# Nanobody mutations against a VapC family toxin

The target is a type II toxin-antitoxin system VapC family toxin from Trichlorobacter.

Target sequence: MIVVLDASAAVGVTLMQPQAKPLISHLETASLVLTPDLFVSEVCNAFWKYRKANLLDREQAEQLLAMTLELPDRIESAADCYQEAFALAVRHQHPFYDTLYLVLARRHAATLLTIDKRLVALANSLEIQVAM

Starting nanobody, numbered sequentially along the chain: QVQLQESGGGLVQAGGSLKLSCTASGLTSSINAMGWFRQIARKKREFVASINLVLGITNYLDSVKGRFIISRDDAKNTLYLQMNSLKPEDTAVYYCAASKRLLRTRRPERYDYWGQGTQVTVSS

A model of the two together, with the target as the first chain:
Amino acid sequence: MIVVLDASAAVGVTLMQPQAKPLISHLETASLVLTPDLFVSEVCNAFWKYRKANLLDREQAEQLLAMTLELPDRIESAADCYQEAFALAVRHQHPFYDTLYLVLARRHAATLLTIDKRLVALANSLEIQVAM
Amino acid sequence: QVQLQESGGGLVQAGGSLKLSCTASGLTSSINAMGWFRQIARKKREFVASINLVLGITNYLDSVKGRFIISRDDAKNTLYLQMNSLKPEDTAVYYCAASKRLLRTRRPERYDYWGQGTQVTVSS
């Protein structure tokens, strides 16, 4: 099936975090893994924070970053969906960044993979399929 | 940049066992998964087993579960396939493969490097 992968799930899988373990089977069986281009920025920032906190050395952070960015099959440009995402964000008074993931999931009838409880709640309120 | 060399194939009676080996050399640091595929004549390569080198997850073709065991010696960059209770339908050329991908490694198109293959023949 088609899935949309958010940064929290991707980083969690790569770092073997317990809350991301249930998502591994969904990723393994997916026919197509999609994500918006925001994903790249969010993943980079997450590993920058680990490096800044001395939880990873430079080589570890670079390797894990590269590994995490290989998880999606396709990275979709916000230029292709920003109008729908912005309308959704305004209508529901929600941050635009979250609605990029939701619009992509809705357009493809995909399941959203995330460990972010706030994004799960938003997805549920919009009747978008989500796995956790 | 990555070379894979299989060994351990051969002729065995039904019910017997073989252990295949695959040694990886070259720029192996980019490899996140390894697997075994098999092929009869000109048919498509069939997934047999895979191991994720980062997450430790193994996957098996349903018909080989409980009979085949994939494993890895990290120190030697060597992948193994222990094949037990062999059946004539297991006769094939077995290929070792390596992937830069972390997940979804049941599909041959997700593998970047391939060995030359080793013949396994199971007689009745």

Every structure and binding outcome here is a computed prediction, not a measurement.

## 1. Ile57→Trp and Thr105→Lys

Problem: The starting nanobody is the first baseline. What do Ile57→Trp in CDR2 and Thr105→Lys in CDR3 do to it?

Solution: They are predicted to destabilize the complex and are dropped. Neither design can be placed reliably on the target, so contacts offer no explanation.

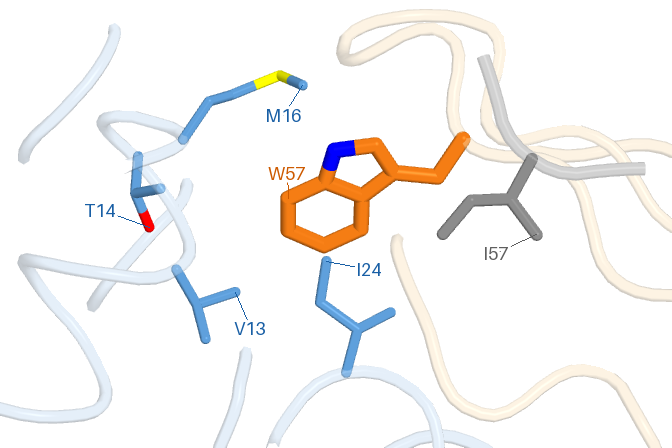
Ile57→Trp near target Val13, Thr14, Met16 and Ile24, with the old side chain gray, the new one orange and target residues blue. In every panel, a dashed line is a polar contact in that particular model; the text counts only contacts that most of the models share.

## 2. Asn32→Tyr

Problem: How does Asn32→Tyr in CDR1 fare?

Solution: This variant is predicted to stabilize the complex and becomes the baseline. The nanobody now has a well-defined placement, with Tyr32 against target Met67. A broad aromatic ring plausibly covers methionine better than a small polar amide does.

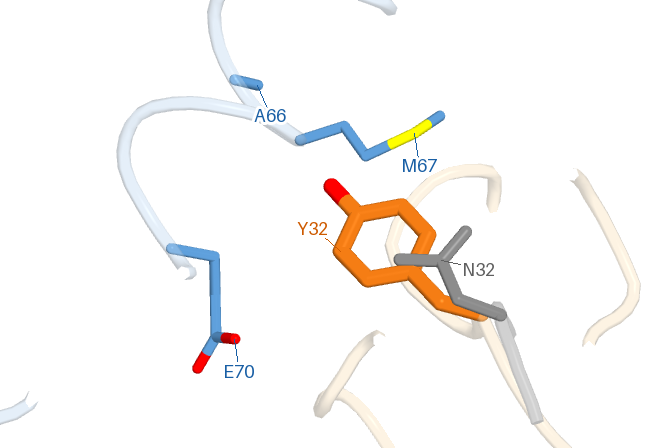
Asn32→Tyr with target Ala66, Met67 and Glu70.

## 3. Leu103→Ser

Problem: What follows from Leu103→Ser in CDR3?

Solution: Strong destabilization is predicted, so leucine stays. It rests against target Leu27 and Leu71, whereas the serine variant has no dependable placement. Small, polar serine probably leaves this hydrophobic patch uncovered.

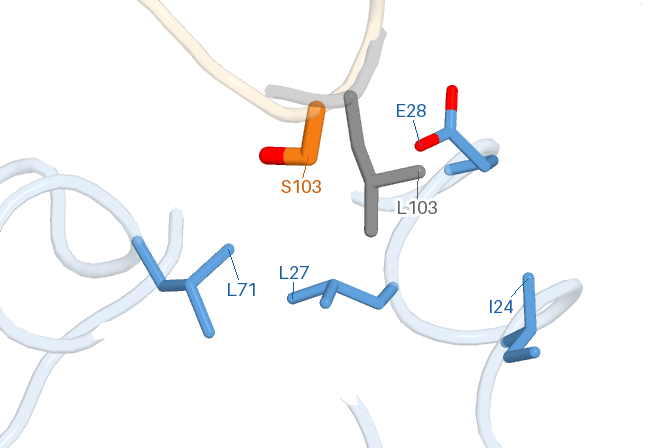
Leu103→Ser with target Ile24, Leu27, Glu28 and Leu71.

## 4. Thr105→Arg

Problem: What is the effect of Thr105→Arg in CDR3?

Solution: It is predicted to destabilize the complex greatly and is discarded. Thr105 only grazes target Glu28, yet arginine makes the whole binding mode uncertain. That slight contact does not explain the loss, though the loop may lack room for a long side chain.

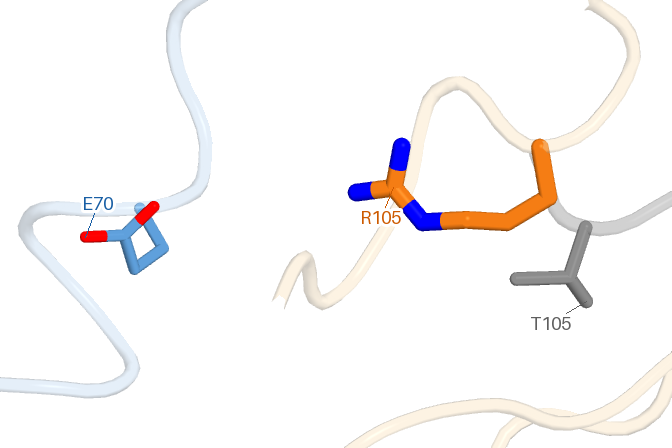
Thr105→Arg with target Glu70.

## 5. Asn59→His

Problem: How does the complex respond to Asn59→His in CDR2?

Solution: Predicted stability is essentially unchanged, and the baseline keeps asparagine. Both polar side chains just brush target Glu28. Binder Leu103 gains contact with that glutamate, to no evident benefit.

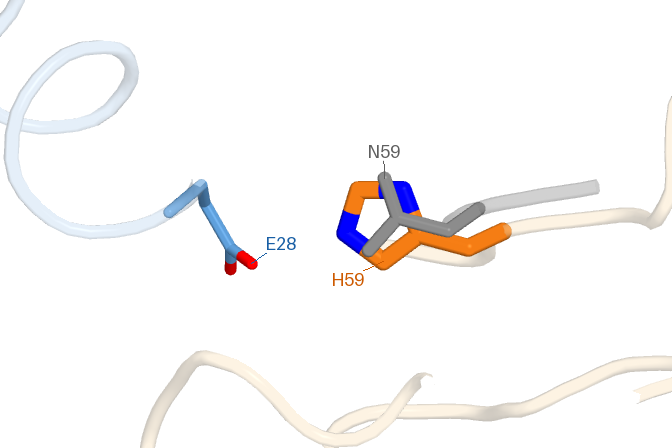
Asn59→His with target Glu28.

## 6. Arg104→Val

Problem: What happens with Arg104→Val in CDR3?

Solution: Valine is predicted to destabilize the complex severely, so arginine remains. Arg104 lies against target Leu27, Glu28, Ala30 and Val33, makes a backbone hydrogen bond to Glu28 and forms a salt bridge with Asp73. The variant has no clear placement, probably because valine lacks both the reach and the charge.

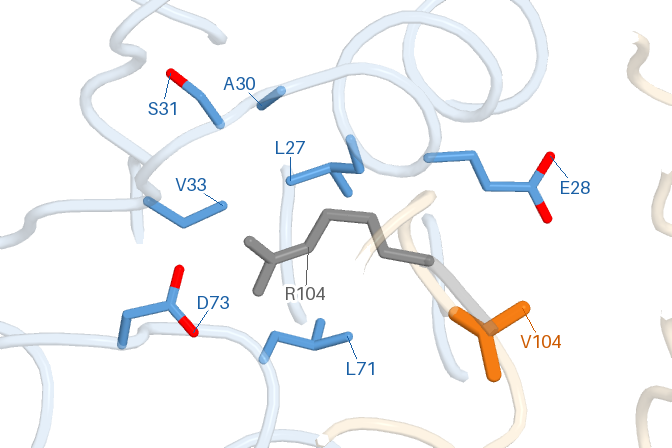
Arg104→Val with target Leu27, Glu28, Ala30, Val33 and Asp73.

## 7. Tyr32→Phe

Problem: What does Tyr32→Phe in CDR1 do?

Solution: The prediction is a less stable complex, and tyrosine is kept. Tyr32 leans on target Met67, but with phenylalanine the docking becomes uncertain. The hydroxyl therefore seems to matter, although the contacts do not show why.

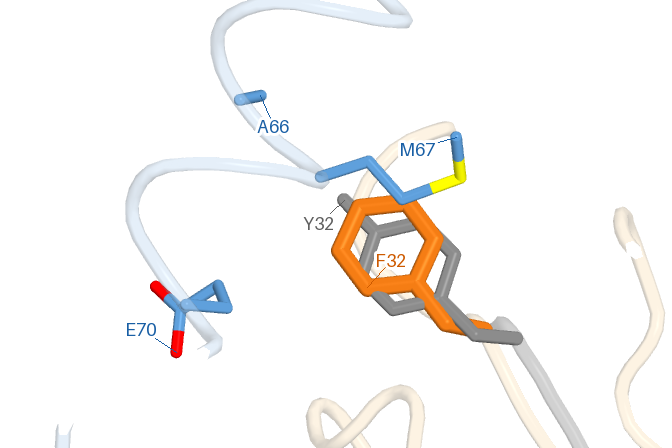
Tyr32→Phe with target Ala66, Met67 and Glu70.

## 8. Arg101→Tyr

Problem: How does Arg101→Tyr in CDR3 compare with the baseline?

Solution: It is predicted to destabilize the complex and is set aside. Arg101 forms a salt bridge with target Glu70. Neutral tyrosine cannot replace that charge pair, which may be why the variant lacks a reliable binding mode.

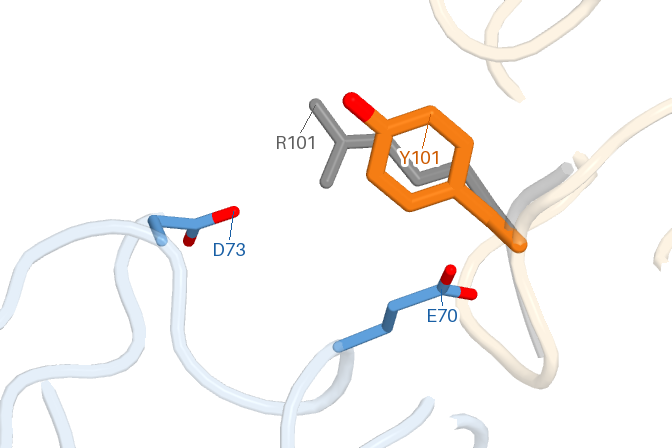
Arg101→Tyr with target Glu70 and Asp73.

## 9. Val54→Ile and Lys100→Asn

Problem: What comes of pairing Val54→Ile in CDR2 with Lys100→Asn in CDR3?

Solution: Together they are predicted to destabilize the complex, so the baseline stands. Val54 contacts target Met67, while Lys100 skims target Glu70. The variant cannot be positioned with confidence, and this comparison does not separate the two mutations.

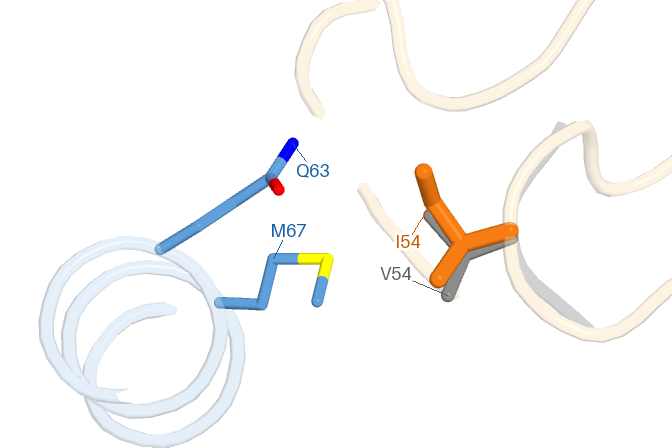
Val54→Ile with target Gln63 and Met67.

## 10. Tyr32→Val and Ile57→Tyr

Problem: How do Tyr32→Val in CDR1 and Ile57→Tyr in CDR2 fare together?

Solution: A large predicted destabilization rules the pair out. In the baseline, Tyr32 meets target Met67 and Ile57 meets target Ile24, but the variant's placement is unresolved. Shrinking one side chain or enlarging the other could each spoil the hydrophobic fit.

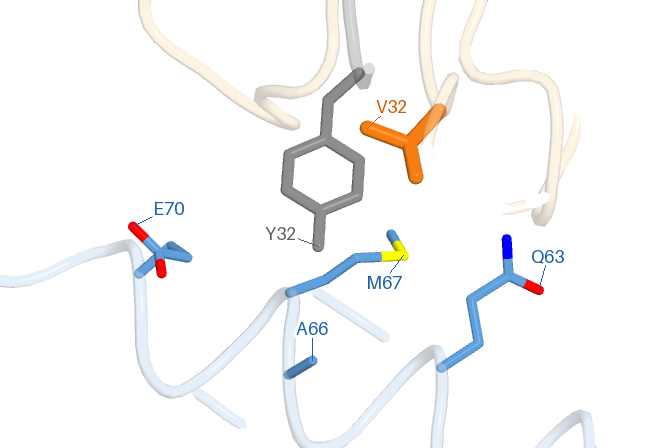
Tyr32→Val with target Gln63, Ala66, Met67 and Glu70.

## 11. Tyr32→Thr

Problem: What results from Tyr32→Thr in CDR1?

Solution: Threonine is predicted to destabilize the complex and is not adopted. Tyrosine's packing against target Met67 gives way to an uncertain interface. Since asparagine and phenylalanine also fall short, the position may need both ring and hydroxyl.

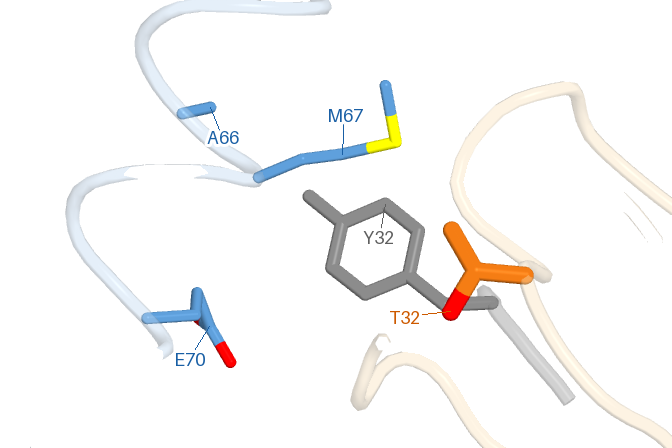
Tyr32→Thr with target Ala66, Met67 and Glu70.

## 12. Ser29→Leu and Arg110→Asn

Problem: What is the outcome of Ser29→Leu in CDR1 plus Arg110→Asn in CDR3?

Solution: The pair is predicted to destabilize the complex sharply, and neither is kept. Ser29 scarcely reaches target Gln63, while Arg110 forms a salt bridge with target Asp73. Losing that bridge could explain the variant's ill-defined docking, but the bulkier leucine may contribute.

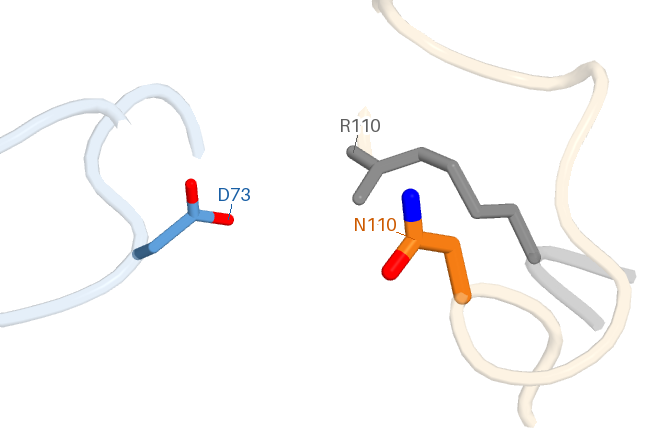
Arg110→Asn with target Asp73.

## 13. Tyr32→Ser and Arg101→Tyr

Problem: What happens when Tyr32→Ser in CDR1 accompanies Arg101→Tyr in CDR3?

Solution: The modelled complex is much less stable, leaving the baseline in place. The variant gives up the ring on target Met67 and the charge paired with target Glu70, and has no trustworthy placement. Arg101→Tyr alone costs less, suggesting that serine adds to the loss.

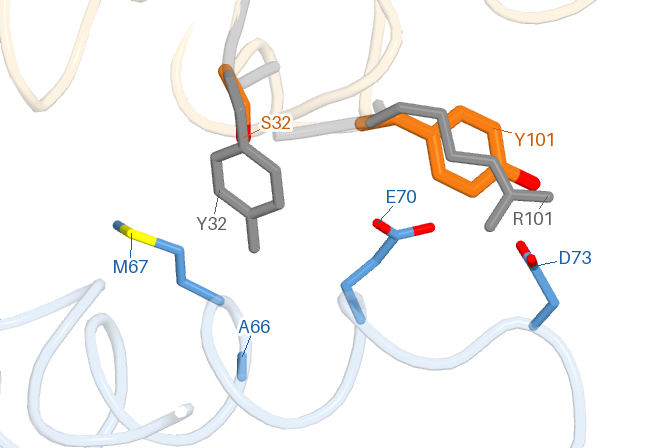
Arg101→Tyr and Tyr32→Ser, laid onto the earlier design's pose, with target Ala66, Met67, Glu70 and Asp73.

## 14. Val54→Ile and Leu102→Pro

Problem: What do Val54→Ile in CDR2 and Leu102→Pro in CDR3 do together?

Solution: They are predicted to stabilize the complex greatly, and both enter the baseline. Ile54 keeps valine's contact with target Met67 and adds Gln63. Pro102 keeps leucine's contacts with target Met67 and Leu71 and adds Glu70.

Elsewhere, binder Leu55 shifts from target Met16 to Met67, binder Leu103 gains target Glu28, and binder Arg104 gains a hydrogen bond to the backbone of target Ala30. Isoleucine's extra carbon may improve packing, and proline may hold CDR3 in a suitable shape, but neither is tested alone.

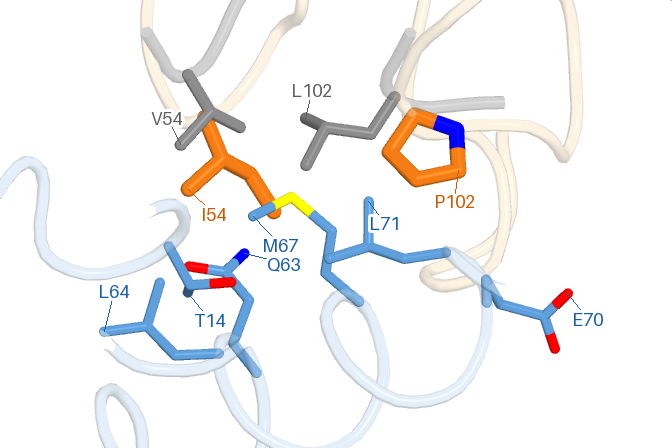
Leu102→Pro and Val54→Ile with target Gln63, Met67, Glu70 and Leu71.

## 15. Lys100→Asn

Problem: How does Lys100→Asn in CDR3 fare alone on this baseline?

Solution: It is predicted to destabilize the complex strongly, so lysine stays. Lys100 makes only a glancing contact with target Glu70, too little to explain why the variant's placement becomes unreliable. Longer-range attraction to the acidic site or an effect on loop shape is possible.

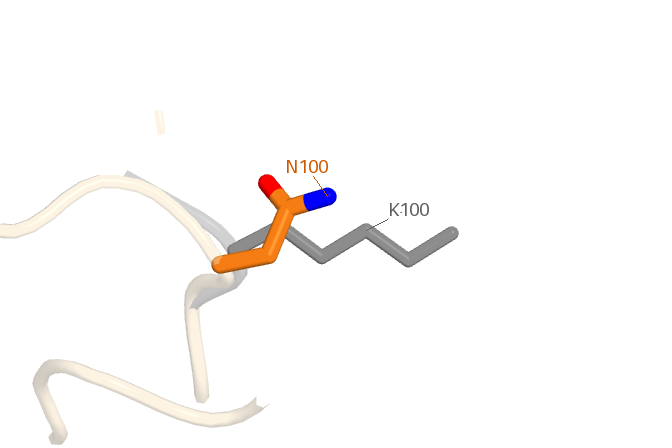
Lys100→Asn, with no target residue close enough to be drawn.

## 16. Tyr32→Ser and Leu103→Phe

Problem: What follows from Tyr32→Ser in CDR1 with Leu103→Phe in CDR3?

Solution: Predicted stability falls steeply, and both are dropped. Tyr32 covers target Met67 and Glu70, whereas serine hardly reaches Met67. Phe103 retains target Leu27, Glu28 and Leu71 and adds Val13.

CDR2 contacts also change: Ile54 trades target Gln63 for Thr14, Leu55 trades target Met67 for Met16 and Ile24, and Ile57 loses target Ile24. The missing tyrosine is a plausible cause, though the larger phenylalanine might also displace the nanobody.

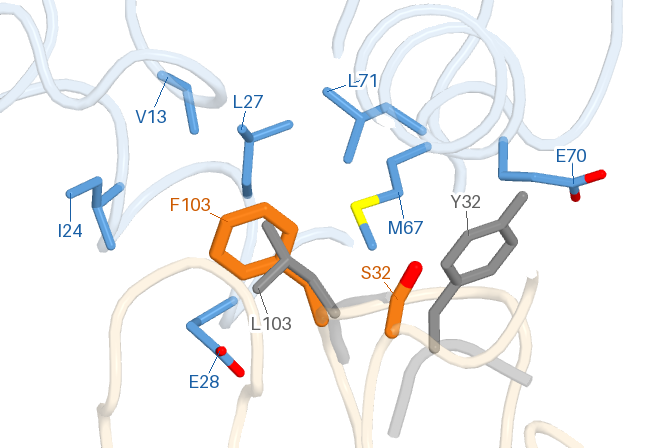
Leu103→Phe and Tyr32→Ser with target Val13, Leu27, Glu28, Met67, Glu70 and Leu71.

## 17. Arg101→Lys

Problem: What is the effect of Arg101→Lys in CDR3?

Solution: Lysine is predicted to stabilize the complex and joins the baseline. Both residues form a salt bridge with target Glu70, so the contacts do not explain the gain. Set beside the tyrosine result, this suggests that positive charge matters and that slimmer lysine fits more easily.

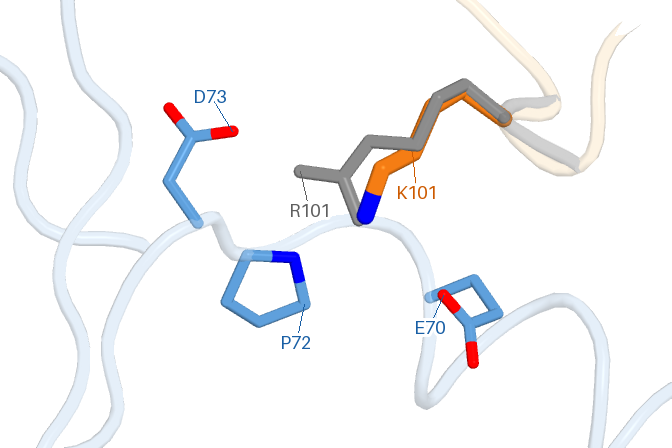
Arg101→Lys with target Glu70, Pro72 and Asp73.

## What the target wants from a binder

The best design carries Asn32→Tyr, Val54→Ile, Arg101→Lys and Leu102→Pro. It is predicted to form a far more stable complex than the starting nanobody, with a confidently modelled interface.

Final sequence: QVQLQESGGGLVQAGGSLKLSCTASGLTSSIYAMGWFRQIARKKREFVASINLILGITNYLDSVKGRFIISRDDAKNTLYLQMNSLKPEDTAVYYCAASKKPLRTRRPERYDYWGQGTQVTVSS

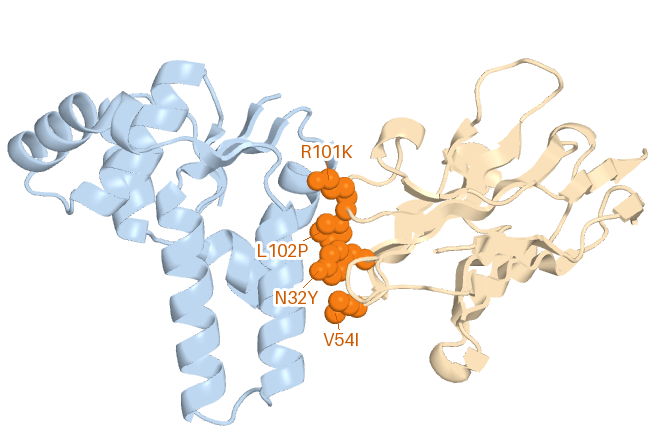
The whole final complex, with the target pale blue, the binder pale orange and side chains that differ from the start as orange spheres.

The predictions favor hydrophobic cover for the target's helices. Binder Tyr32, Ile54, Leu55 and Pro102 gather around target Met67, while Pro102 and Leu103 cover target Leu71. Binder Ile57 lies against target Met16 and Ile24. Tyrosine is the best residue tried at position 32, and Ile54 and Pro102 are supported as a pair.

They also favor positive charges facing the target's acidic residues. Binder Lys101 pairs with target Glu70, and binder Arg104 and Arg110 pair with target Asp73. Arg104 also hydrogen-bonds to the backbone of target Ala30 and Ser31. Binder Asn59 hydrogen-bonds to target Glu28 in the final model, though histidine serves about equally well on an earlier baseline.

The predictions argue against a small polar residue at binder position 103, against removing the charge at 100, 101 or 104, and against taking the ring or hydroxyl from Tyr32. Extra positive charge is not favored everywhere, as Thr105→Arg shows, and even positions with little direct contact, such as 100 and 105, can be costly to change.